# Editing a minibinder against a Pseudomonas DUF7683 protein

The target is a DUF7683 domain-containing protein from Pseudomonas.

Target sequence: MNHIIFAFDKETEALGFEVHIPAMKIEELRIIMGWKDPEDEIYGYDLDAFQIEKLQLMLKNDFYDPQYLFQVVGHSD

Starting binder: SIEEELRKLHEDFLEEMVKDVIKHYSKLYGVPEEKVKKIVEEIMKKLSKYLSPEIVDAVIATGDRNAVITAVAAFMSLVQRHLRKALKAMQQ

Predicted structure:
């Protein structure tokens, strides 16, 4: 299971950039997202400011930009 | 060829994600799958510019399997966002 953070432009909805989440971070990701069941991890979720702050700390990456809406999505290869 | 393989991957993965999204949100919101499918189709039509033939061709031209998967995932993430809004509006 792989997870990606997508940044969509607020005005146009065009994809601006993406931030990949290392698979080894899955346990911390589950805590941040509040996922209770494995099924919850498969789909897309809008990220709020608290979740973004936690994800930036987890990834050591200051990706936040108020021009964008952020979503996390899971997929399998 | 690699291009033919990646085009099939794109088509198959998109089709599979659409089916999975319909089943998931139908269960989550208690809405019949046929109704969710209709809504998803309308949303995908409205968002078609974000996965246009030109974009698909450019992604496939990279030769990168992960780029193809990521493009489909990004498009379907946007579709899901619109679907959640539509289904929440139906719940009162």
């Amino acid at each position: 299971m792989n997870h990606i953070i997508f940044a969509f432009d607020k005005e146009t909805e065009a994809l601006g950039f993406e931030v990949h989440i290392p698979a080894m971070k899955i346990e911390e990701l589950r805590i941040i997202m509040g996922w209770k069941d494995p099924e919850d991890e498969i789909y897309g979720y809008d990220l709020d400011a608290f979740q973004i702050e936690k994800l930036q700390l987890m990834l050591k990456n200051d990706f936040y930009d108020p021009q964008y809406l952020f979503q996390v999505v899971g997929h399998s290869d | 060829s690699i291009e033919e393989e990646l085009r099939k991957l794109h088509e198959d993965f998109l089709e599979e994600m659409v089916k999975d999204v319909i089943k998931h949100y139908s269960k989550l919101y208690g809405v019949p799958e046929e109704k969710v499918k209709k809504i998803v189709e309308e949303i995908m039509k409205k968002l078609s510019k974000y996965l246009s033939p030109e974009i698909v061709d450019a992604v496939i031209a990279t030769g990168d399997r992960n780029a193809v998967i990521t493009a489909v995932a990004a498009f379907m993430s946007l579709v899901q966002r619109h679907l959640r809004k539509a289904l929440k509006a139906m719940q009162q």

All structures here are predictions, and computation, not experiment, decides whether an edit strengthens, weakens or maintains binding.

## Trial 1: A74L

Q: What happens when Ala74, in the binder's fourth helix, becomes leucine?

A: The calculation strongly disfavors it. Ala74 rests against Phe6 on a target strand, and with leucine the binder can no longer be placed reliably. The likely reason is that the helix lies too close to the target here to admit a larger side chain. The starting design remains the incumbent, the best design so far.

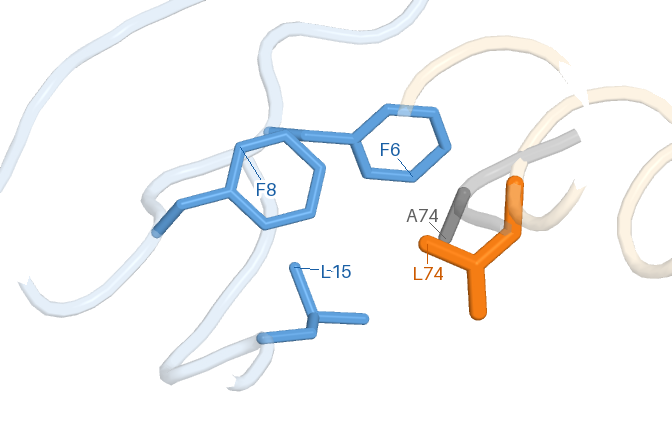
A74L beside target Phe6, Phe8 and Leu15, with the old side chain gray, the new one orange and target residues blue. Throughout, dashed lines are the polar contacts of just the one model drawn; the discussion ignores those that don't recur across predictions.

## Trial 2: D20L+Q80E

Q: How does the binder fare with leucine at 20 in helix 1 and glutamate at 80 in helix 4?

A: It is far superior by the score, and both edits are kept. Like the glutamine before it, Glu80 hydrogen-bonds to the backbone of target Gly44, but it also packs against target Tyr43, as binder Val21 now does. Asp20 only grazed Tyr43, and Leu20 only grazes it and target Ile42. A closer fit around this target loop may explain the gain, though the trial cannot divide the credit.

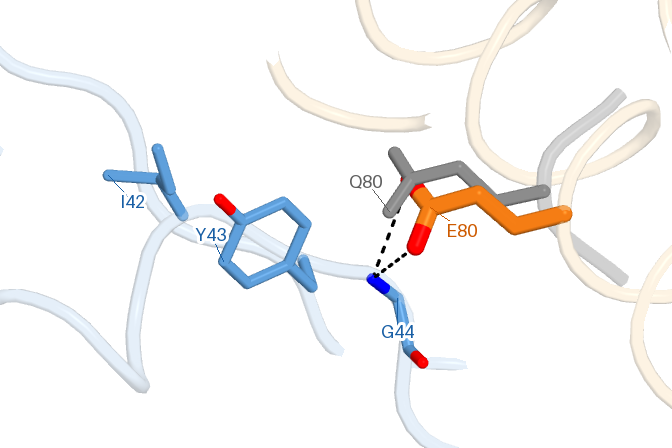
Q80E near target Ile42, Tyr43 and Gly44.

## Trial 3: A73L

Q: What does leucine do in place of Ala73 in binder helix 4?

A: This edit is disfavored by the calculation. Leu73 keeps alanine's contact with target Phe6 and also reaches target His75, but binder Val21 and Glu80 both lose their packing on target Tyr43. In this design, the added bulk may shift the binder away from that loop. The incumbent stands.

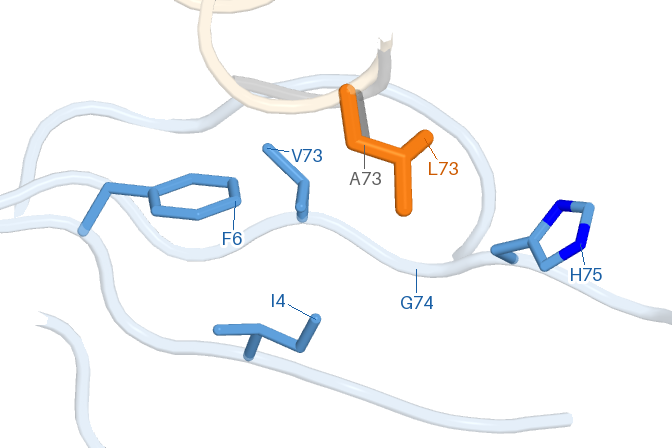
A73L among target Ile4, Phe6, Val73, Gly74 and His75.

## Trial 4: S77A

Q: What follows from removing the hydroxyl of Ser77 in binder helix 4?

A: The calculation favors alanine, which joins the incumbent. Ser77 hydrogen-bonded to target Gln71. Ala77 bonds to the same residue through its backbone and packs on target Phe8. A methyl group probably suits this aromatic neighbor better than a hydroxyl does, and alanine is also more at home in a helix.

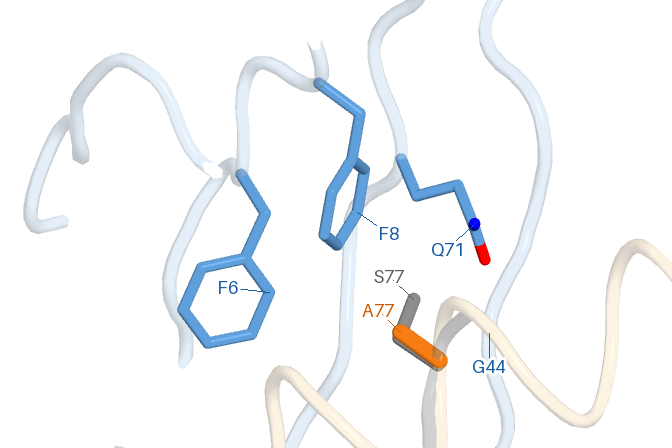
S77A with target Phe6, Phe8, Gly44 and Gln71.

## Trial 5: M17K+Y50H

Q: How do lysine at 17 in binder helix 1 and histidine at 50 in helix 2 perform together?

A: The pair is superior by the score and is carried forward. Met17 merely brushed target Ile42, whereas Lys17 hydrogen-bonds to its backbone, a natural partner for an amino group on a flexible chain. His50 does what tyrosine did, bonding to the backbone of target Thr12 and packing on target Glu13 and Ala14. The lysine's bond is a plausible source of the gain, but neither edit is tested alone.

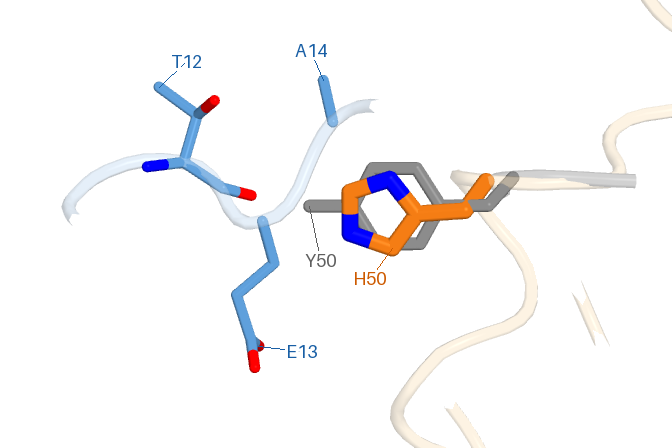
Y50H beside target Thr12, Glu13 and Ala14.

## Trial 6: R84P

Q: What is the effect of proline in place of Arg84 in binder helix 4?

A: The result is far inferior by the score and is dropped. Arg84 forms a salt bridge with target Asp46 and hydrogen-bonds to target Gln71 and the Gly44 backbone. Proline makes no lasting contact and may also distort the helix. Binder Lys17 gains a bond to the backbone of target Gly74, but binder Val21, His50 and Ala77 lose interactions, suggesting that the disturbance spreads.

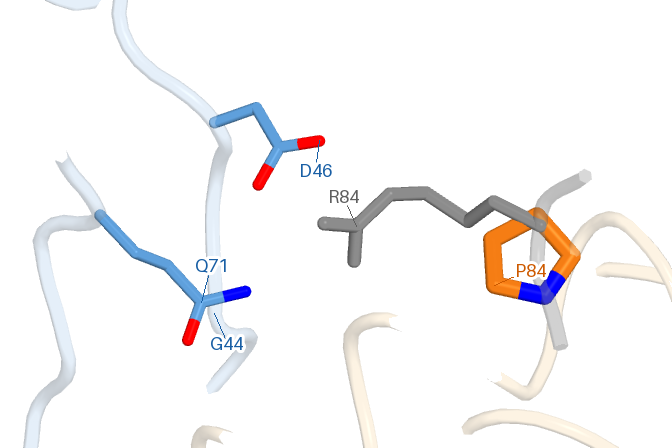
R84P near target Gly44, Asp46 and Gln71.

## Trial 7: K17R+E80W

Q: What comes of arginine at binder position 17 together with tryptophan at 80?

A: The calculation disfavors them heavily, so neither stays. Arg17 keeps the bond to the backbone of target Ile42 and adds one to that of target Gly74. Trp80 packs on target Tyr43 and Gly44 but lacks glutamate's bond to the Gly44 backbone. Binder Leu20 and His24 gain contacts with this loop, while binder Val21 loses Tyr43, Thr70 loses target Ile4, and Arg84 loses target Gln71. The new contacts apparently do not make up for the lost ones.

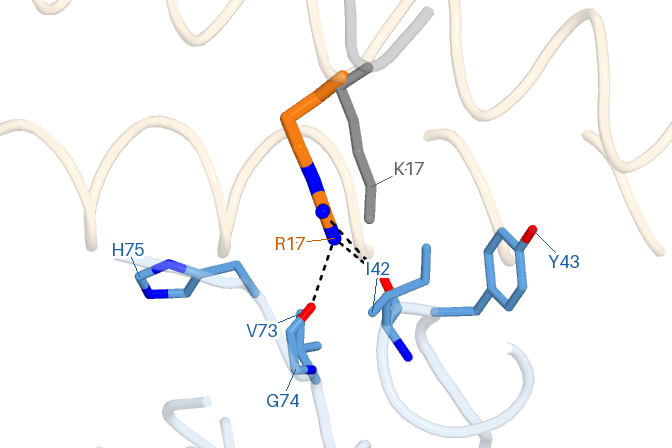
K17R with target Ile42, Tyr43, Val73, Gly74 and His75.

## Trial 8: A67K+E80Q

Q: Where do lysine at 67 and a return to glutamine at 80, both in binder helix 4, leave the design?

A: They leave it far inferior by the score, and the incumbent holds. Neither residue at 67 touches the target consistently. Gln80 still bonds to the backbone of target Gly44, but both it and binder Val21 lose their packing on target Tyr43. Binder Leu78 also leaves target Glu13, although binder Lys17 and Ala74 gain contacts. Losing glutamate may be the main cost, but an indirect effect of Lys67 cannot be excluded.

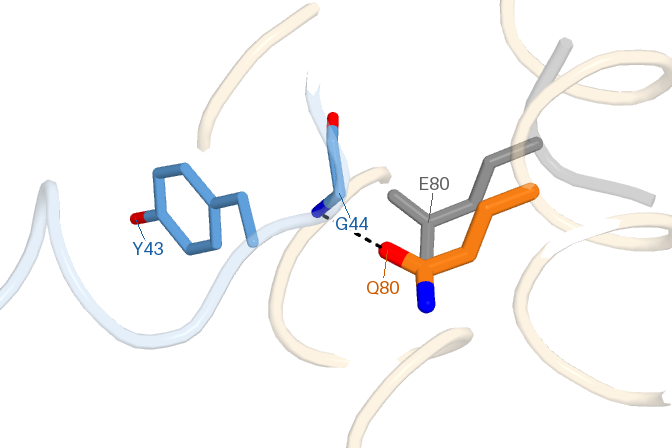
E80Q beside target Tyr43 and Gly44.

## Trial 9: T70R+R84L

Q: What if binder helix 4 gains an arginine at 70 and trades the one at 84 for leucine?

A: This combination is strongly disfavored by the calculation and set aside. Thr70 packed on target Ile4 and Phe6. Arg70 keeps Ile4, gives up Phe6, reaches target His20 and forms a salt bridge with target Glu18. Leu84 holds none of arginine's bonds to target Gly44, Asp46 and Gln71. The new salt bridge seems a poor exchange for that network, though either edit could be harmful.

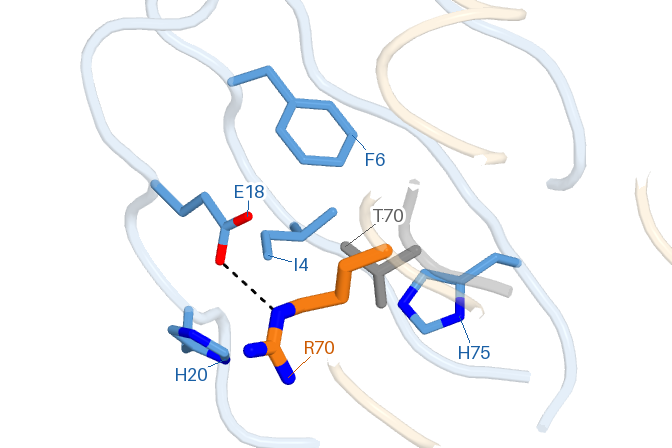
T70R among target Ile4, Phe6, Glu18, His20 and His75.

## Trial 10: K17W+E80H

Q: How do aromatic rings fare at binder positions 17 and 80?

A: By the score, tryptophan and histidine together are far inferior, and both are discarded. Trp17 abandons lysine's bond to the backbone of target Ile42 and lies on target Val73 and His75. His80 preserves glutamate's contacts with target Tyr43 and Gly44. Meanwhile binder His50 loses hold of target Thr12 and Ala14, and binder Val21 leaves Tyr43. The rings may be nudging the whole binder out of position.

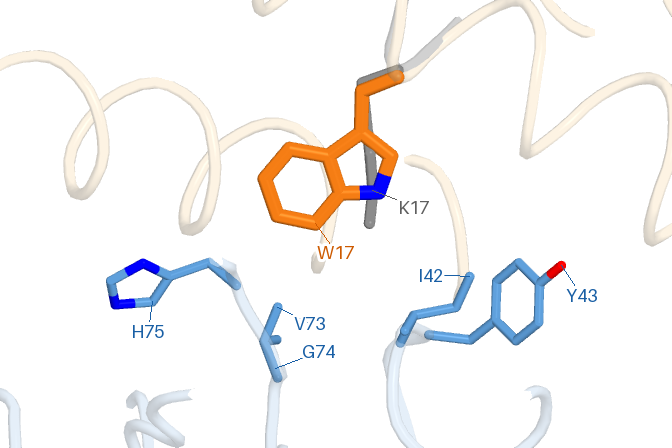
K17W with target Ile42, Tyr43, Val73, Gly74 and His75.

## Trial 11: L78H+E80D

Q: What do histidine at 78 and aspartate at 80 do in binder helix 4?

A: The calculation disfavors the pair by a wide margin, and the incumbent is unchanged. Leu78 packed on target Phe8 and Glu13, and Glu80 engaged target Tyr43 and Gly44, but the edited binder has no dependable predicted placement. A polar ring may suit Phe8 poorly, and aspartate may be too short to reach the loop despite sharing glutamate's charge.

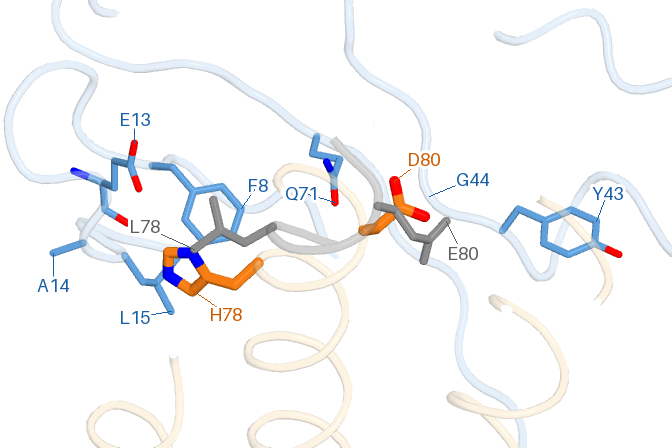
L78H+E80D with target Phe8, Glu13, Ala14, Leu15, Tyr43, Gly44 and Gln71.

## Trial 12: F13S

Q: How does serine compare with Phe13 in binder helix 1?

A: Serine is inferior by the score, so Phe13 stays. Neither has a persistent target contact in this design, and the visible change is that binder Val21 leaves target Tyr43. The contacts explain little here. Perhaps the phenyl ring supports the binder's own fold.

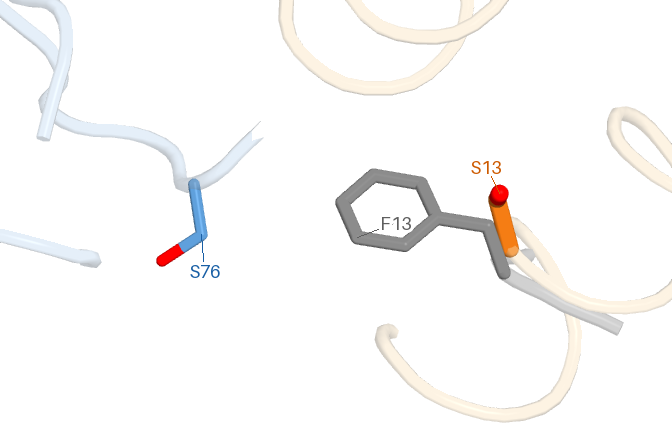
F13S near target Ser76.

## Trial 13: V21L+E80Q

Q: What results from leucine at 21 in binder helix 1, paired with glutamine at 80?

A: The design is strongly disfavored by the calculation and is not kept. Val21 and Glu80 both packed on target Tyr43, and neither replacement does, although Gln80 stays bonded to the backbone of target Gly44. Binder Lys17 and Arg84 lose their bonds to target Ile42 and Gln71, respectively. Glutamine at 80 has now fared poorly with different partners, which points toward a preference for glutamate without clearing Leu21.

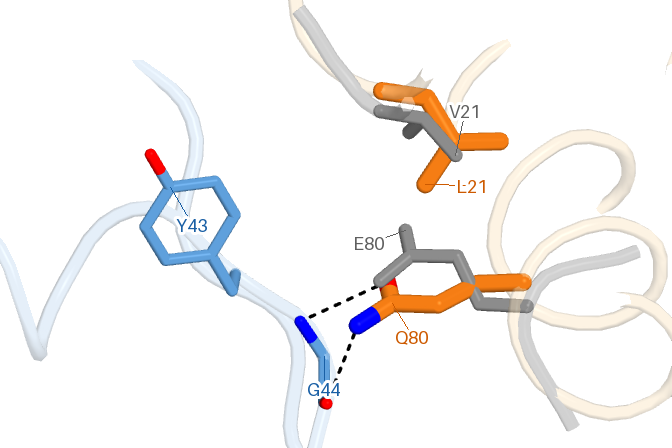
V21L+E80Q beside target Tyr43 and Gly44.

## Trial 14: L20D

Q: What happens when binder Leu20 reverts to aspartate?

A: The two are about level by the score, and the incumbent keeps Leu20. Both side chains only skim target Ile42 and Tyr43, probably too lightly for their chemistry to matter. This suggests that Q80E supplied most of the gain in trial 2.

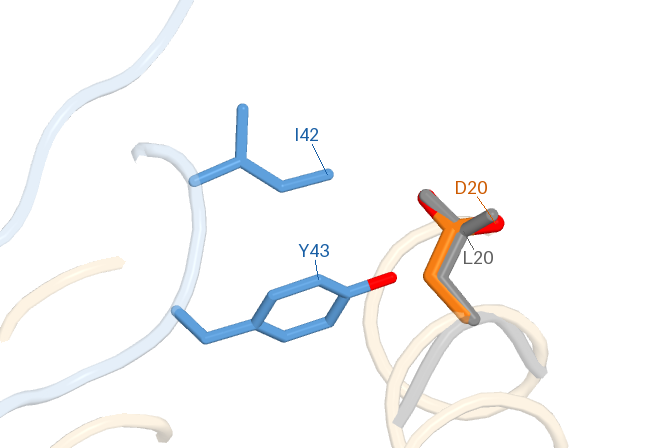
L20D near target Ile42 and Tyr43.

## Trial 15: A73L

Q: How does leucine at binder position 73 fare now that Lys17, His50 and Ala77 are present?

A: This time the calculation favors it, and it is adopted. Leu73 again extends alanine's contact with target Phe6 to include His75. Binder Val21 again leaves target Tyr43, but Glu80 now stays against it, and binder Phe13 gains packing on His75. The intervening edits, perhaps Ala77 one helical turn away, seem to let leucine fit without dislodging Glu80. The same edit can have opposite effects in different backgrounds.

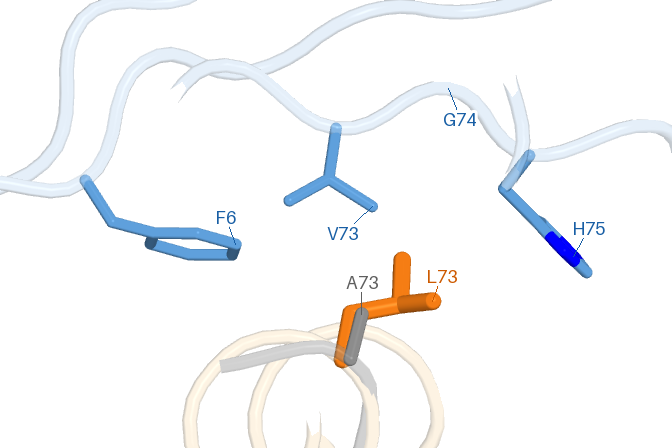
A73L among target Phe6, Val73, Gly74 and His75.

## Trial 16: T70W

Q: What does tryptophan do in place of binder Thr70?

A: The calculation has no real preference, so Thr70 remains. Tryptophan keeps threonine's contacts with target Ile4 and Phe6 and spreads over target Asn2, His3, Val73, Gly74 and His75. Binder Leu73, however, loses Phe6. The large ring may be competing with its neighbor for surface, and its wider footprint brings no predicted gain in binding.

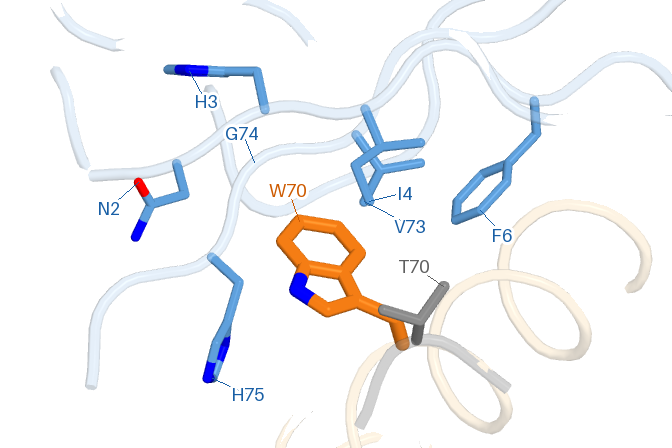
T70W with target Asn2, His3, Ile4, Phe6, Val73, Gly74 and His75.

## Trial 17: L20I+R84S

Q: How does the binder respond to isoleucine at 20 and serine at 84?

A: It is inferior by the score, and the incumbent stands. Ile20 packs on target Tyr43, which leucine only grazed. Ser84 is polar but short and uncharged, and it retains none of arginine's bonds to target Gly44, Asp46 and Gln71. That loss probably outweighs the added packing.

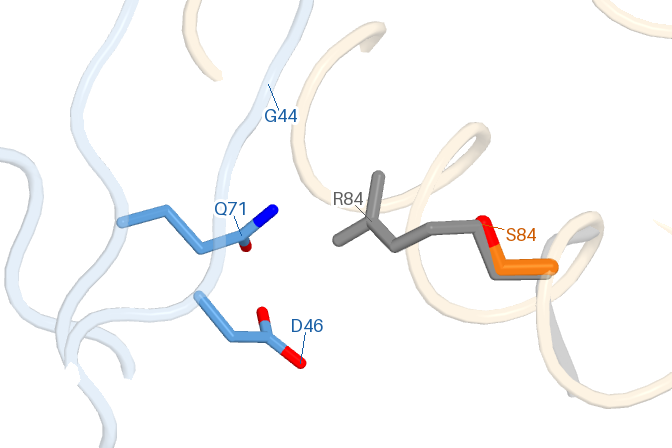
R84S near target Gly44, Asp46 and Gln71.

## Trial 18: K17L+R84Y

Q: What is the effect of leucine at binder position 17 with tyrosine at 84?

A: The calculation strongly disfavors the pair, and neither edit is kept. Leu17 loses lysine's bond to the backbone of target Ile42. Tyr84 packs on and hydrogen-bonds to target Asp46, but it forms no salt bridge and misses target Gly44 and Gln71. Binder Glu80 also leaves target Tyr43, and binder Thr70 leaves target Ile4. Weakening the hold on the target loop from both helices is a likely cause.

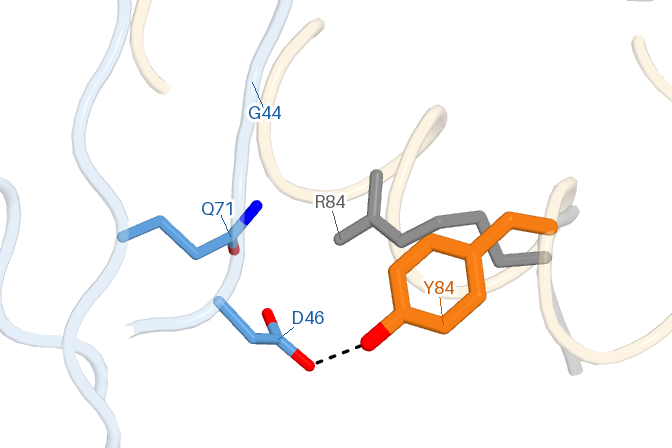
R84Y near target Gly44, Asp46 and Gln71.

## The resulting design

The best design overall comes from trial 15 and carries M17K+D20L+Y50H+A73L+S77A+Q80E. It is far superior to the start by the score, and its interface is predicted with confidence.

Final binder: SIEEELRKLHEDFLEEKVKLVIKHYSKLYGVPEEKVKKIVEEIMKKLSKHLSPEIVDAVIATGDRNAVITAVLAFMALVERHLRKALKAMQQ

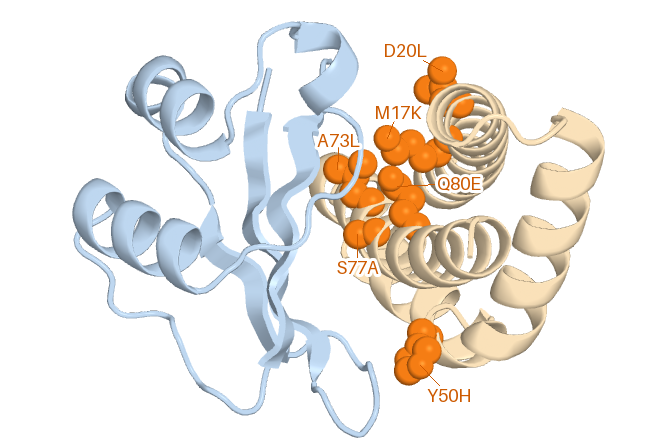
The final complex, with the target pale blue, the binder pale orange and side chains that differ from the start as orange spheres.

## What this target wants from a binder

On the target's strands, the predictions favor closely fitted, mostly nonpolar side chains from binder helix 4. Ala74 sits on target Phe6, Ala77 and Leu78 on target Phe8, and Thr70 on target Ile4 and Phe6. Binder Phe13, Ile69 and Leu73 cover target His75, with Leu73 favored only after other edits are in place.

Around the target loop from Ile42 to Asp46, they favor long, charged side chains. Binder Glu80 lies on Tyr43 and bonds to the Gly44 backbone, Lys17 bonds to the Ile42 backbone, and Arg81 and Arg84 pair with Asp46. Arg84 also reaches target Gln71, and binder His24 adds packing on Tyr43. At the target's Thr12 to Ala14 loop, binder His50 and His82 supply hydrogen bonds.

The predictions argue against leucine at binder position 74 and against replacing Arg84, Glu80 or Lys17, although most of those replacements come paired with another edit. Binder Phe13 is worth keeping even when it makes no steady contact. Position 20 tolerates leucine or aspartate, and tryptophan at 70 shows that touching more of the target need not improve predicted binding.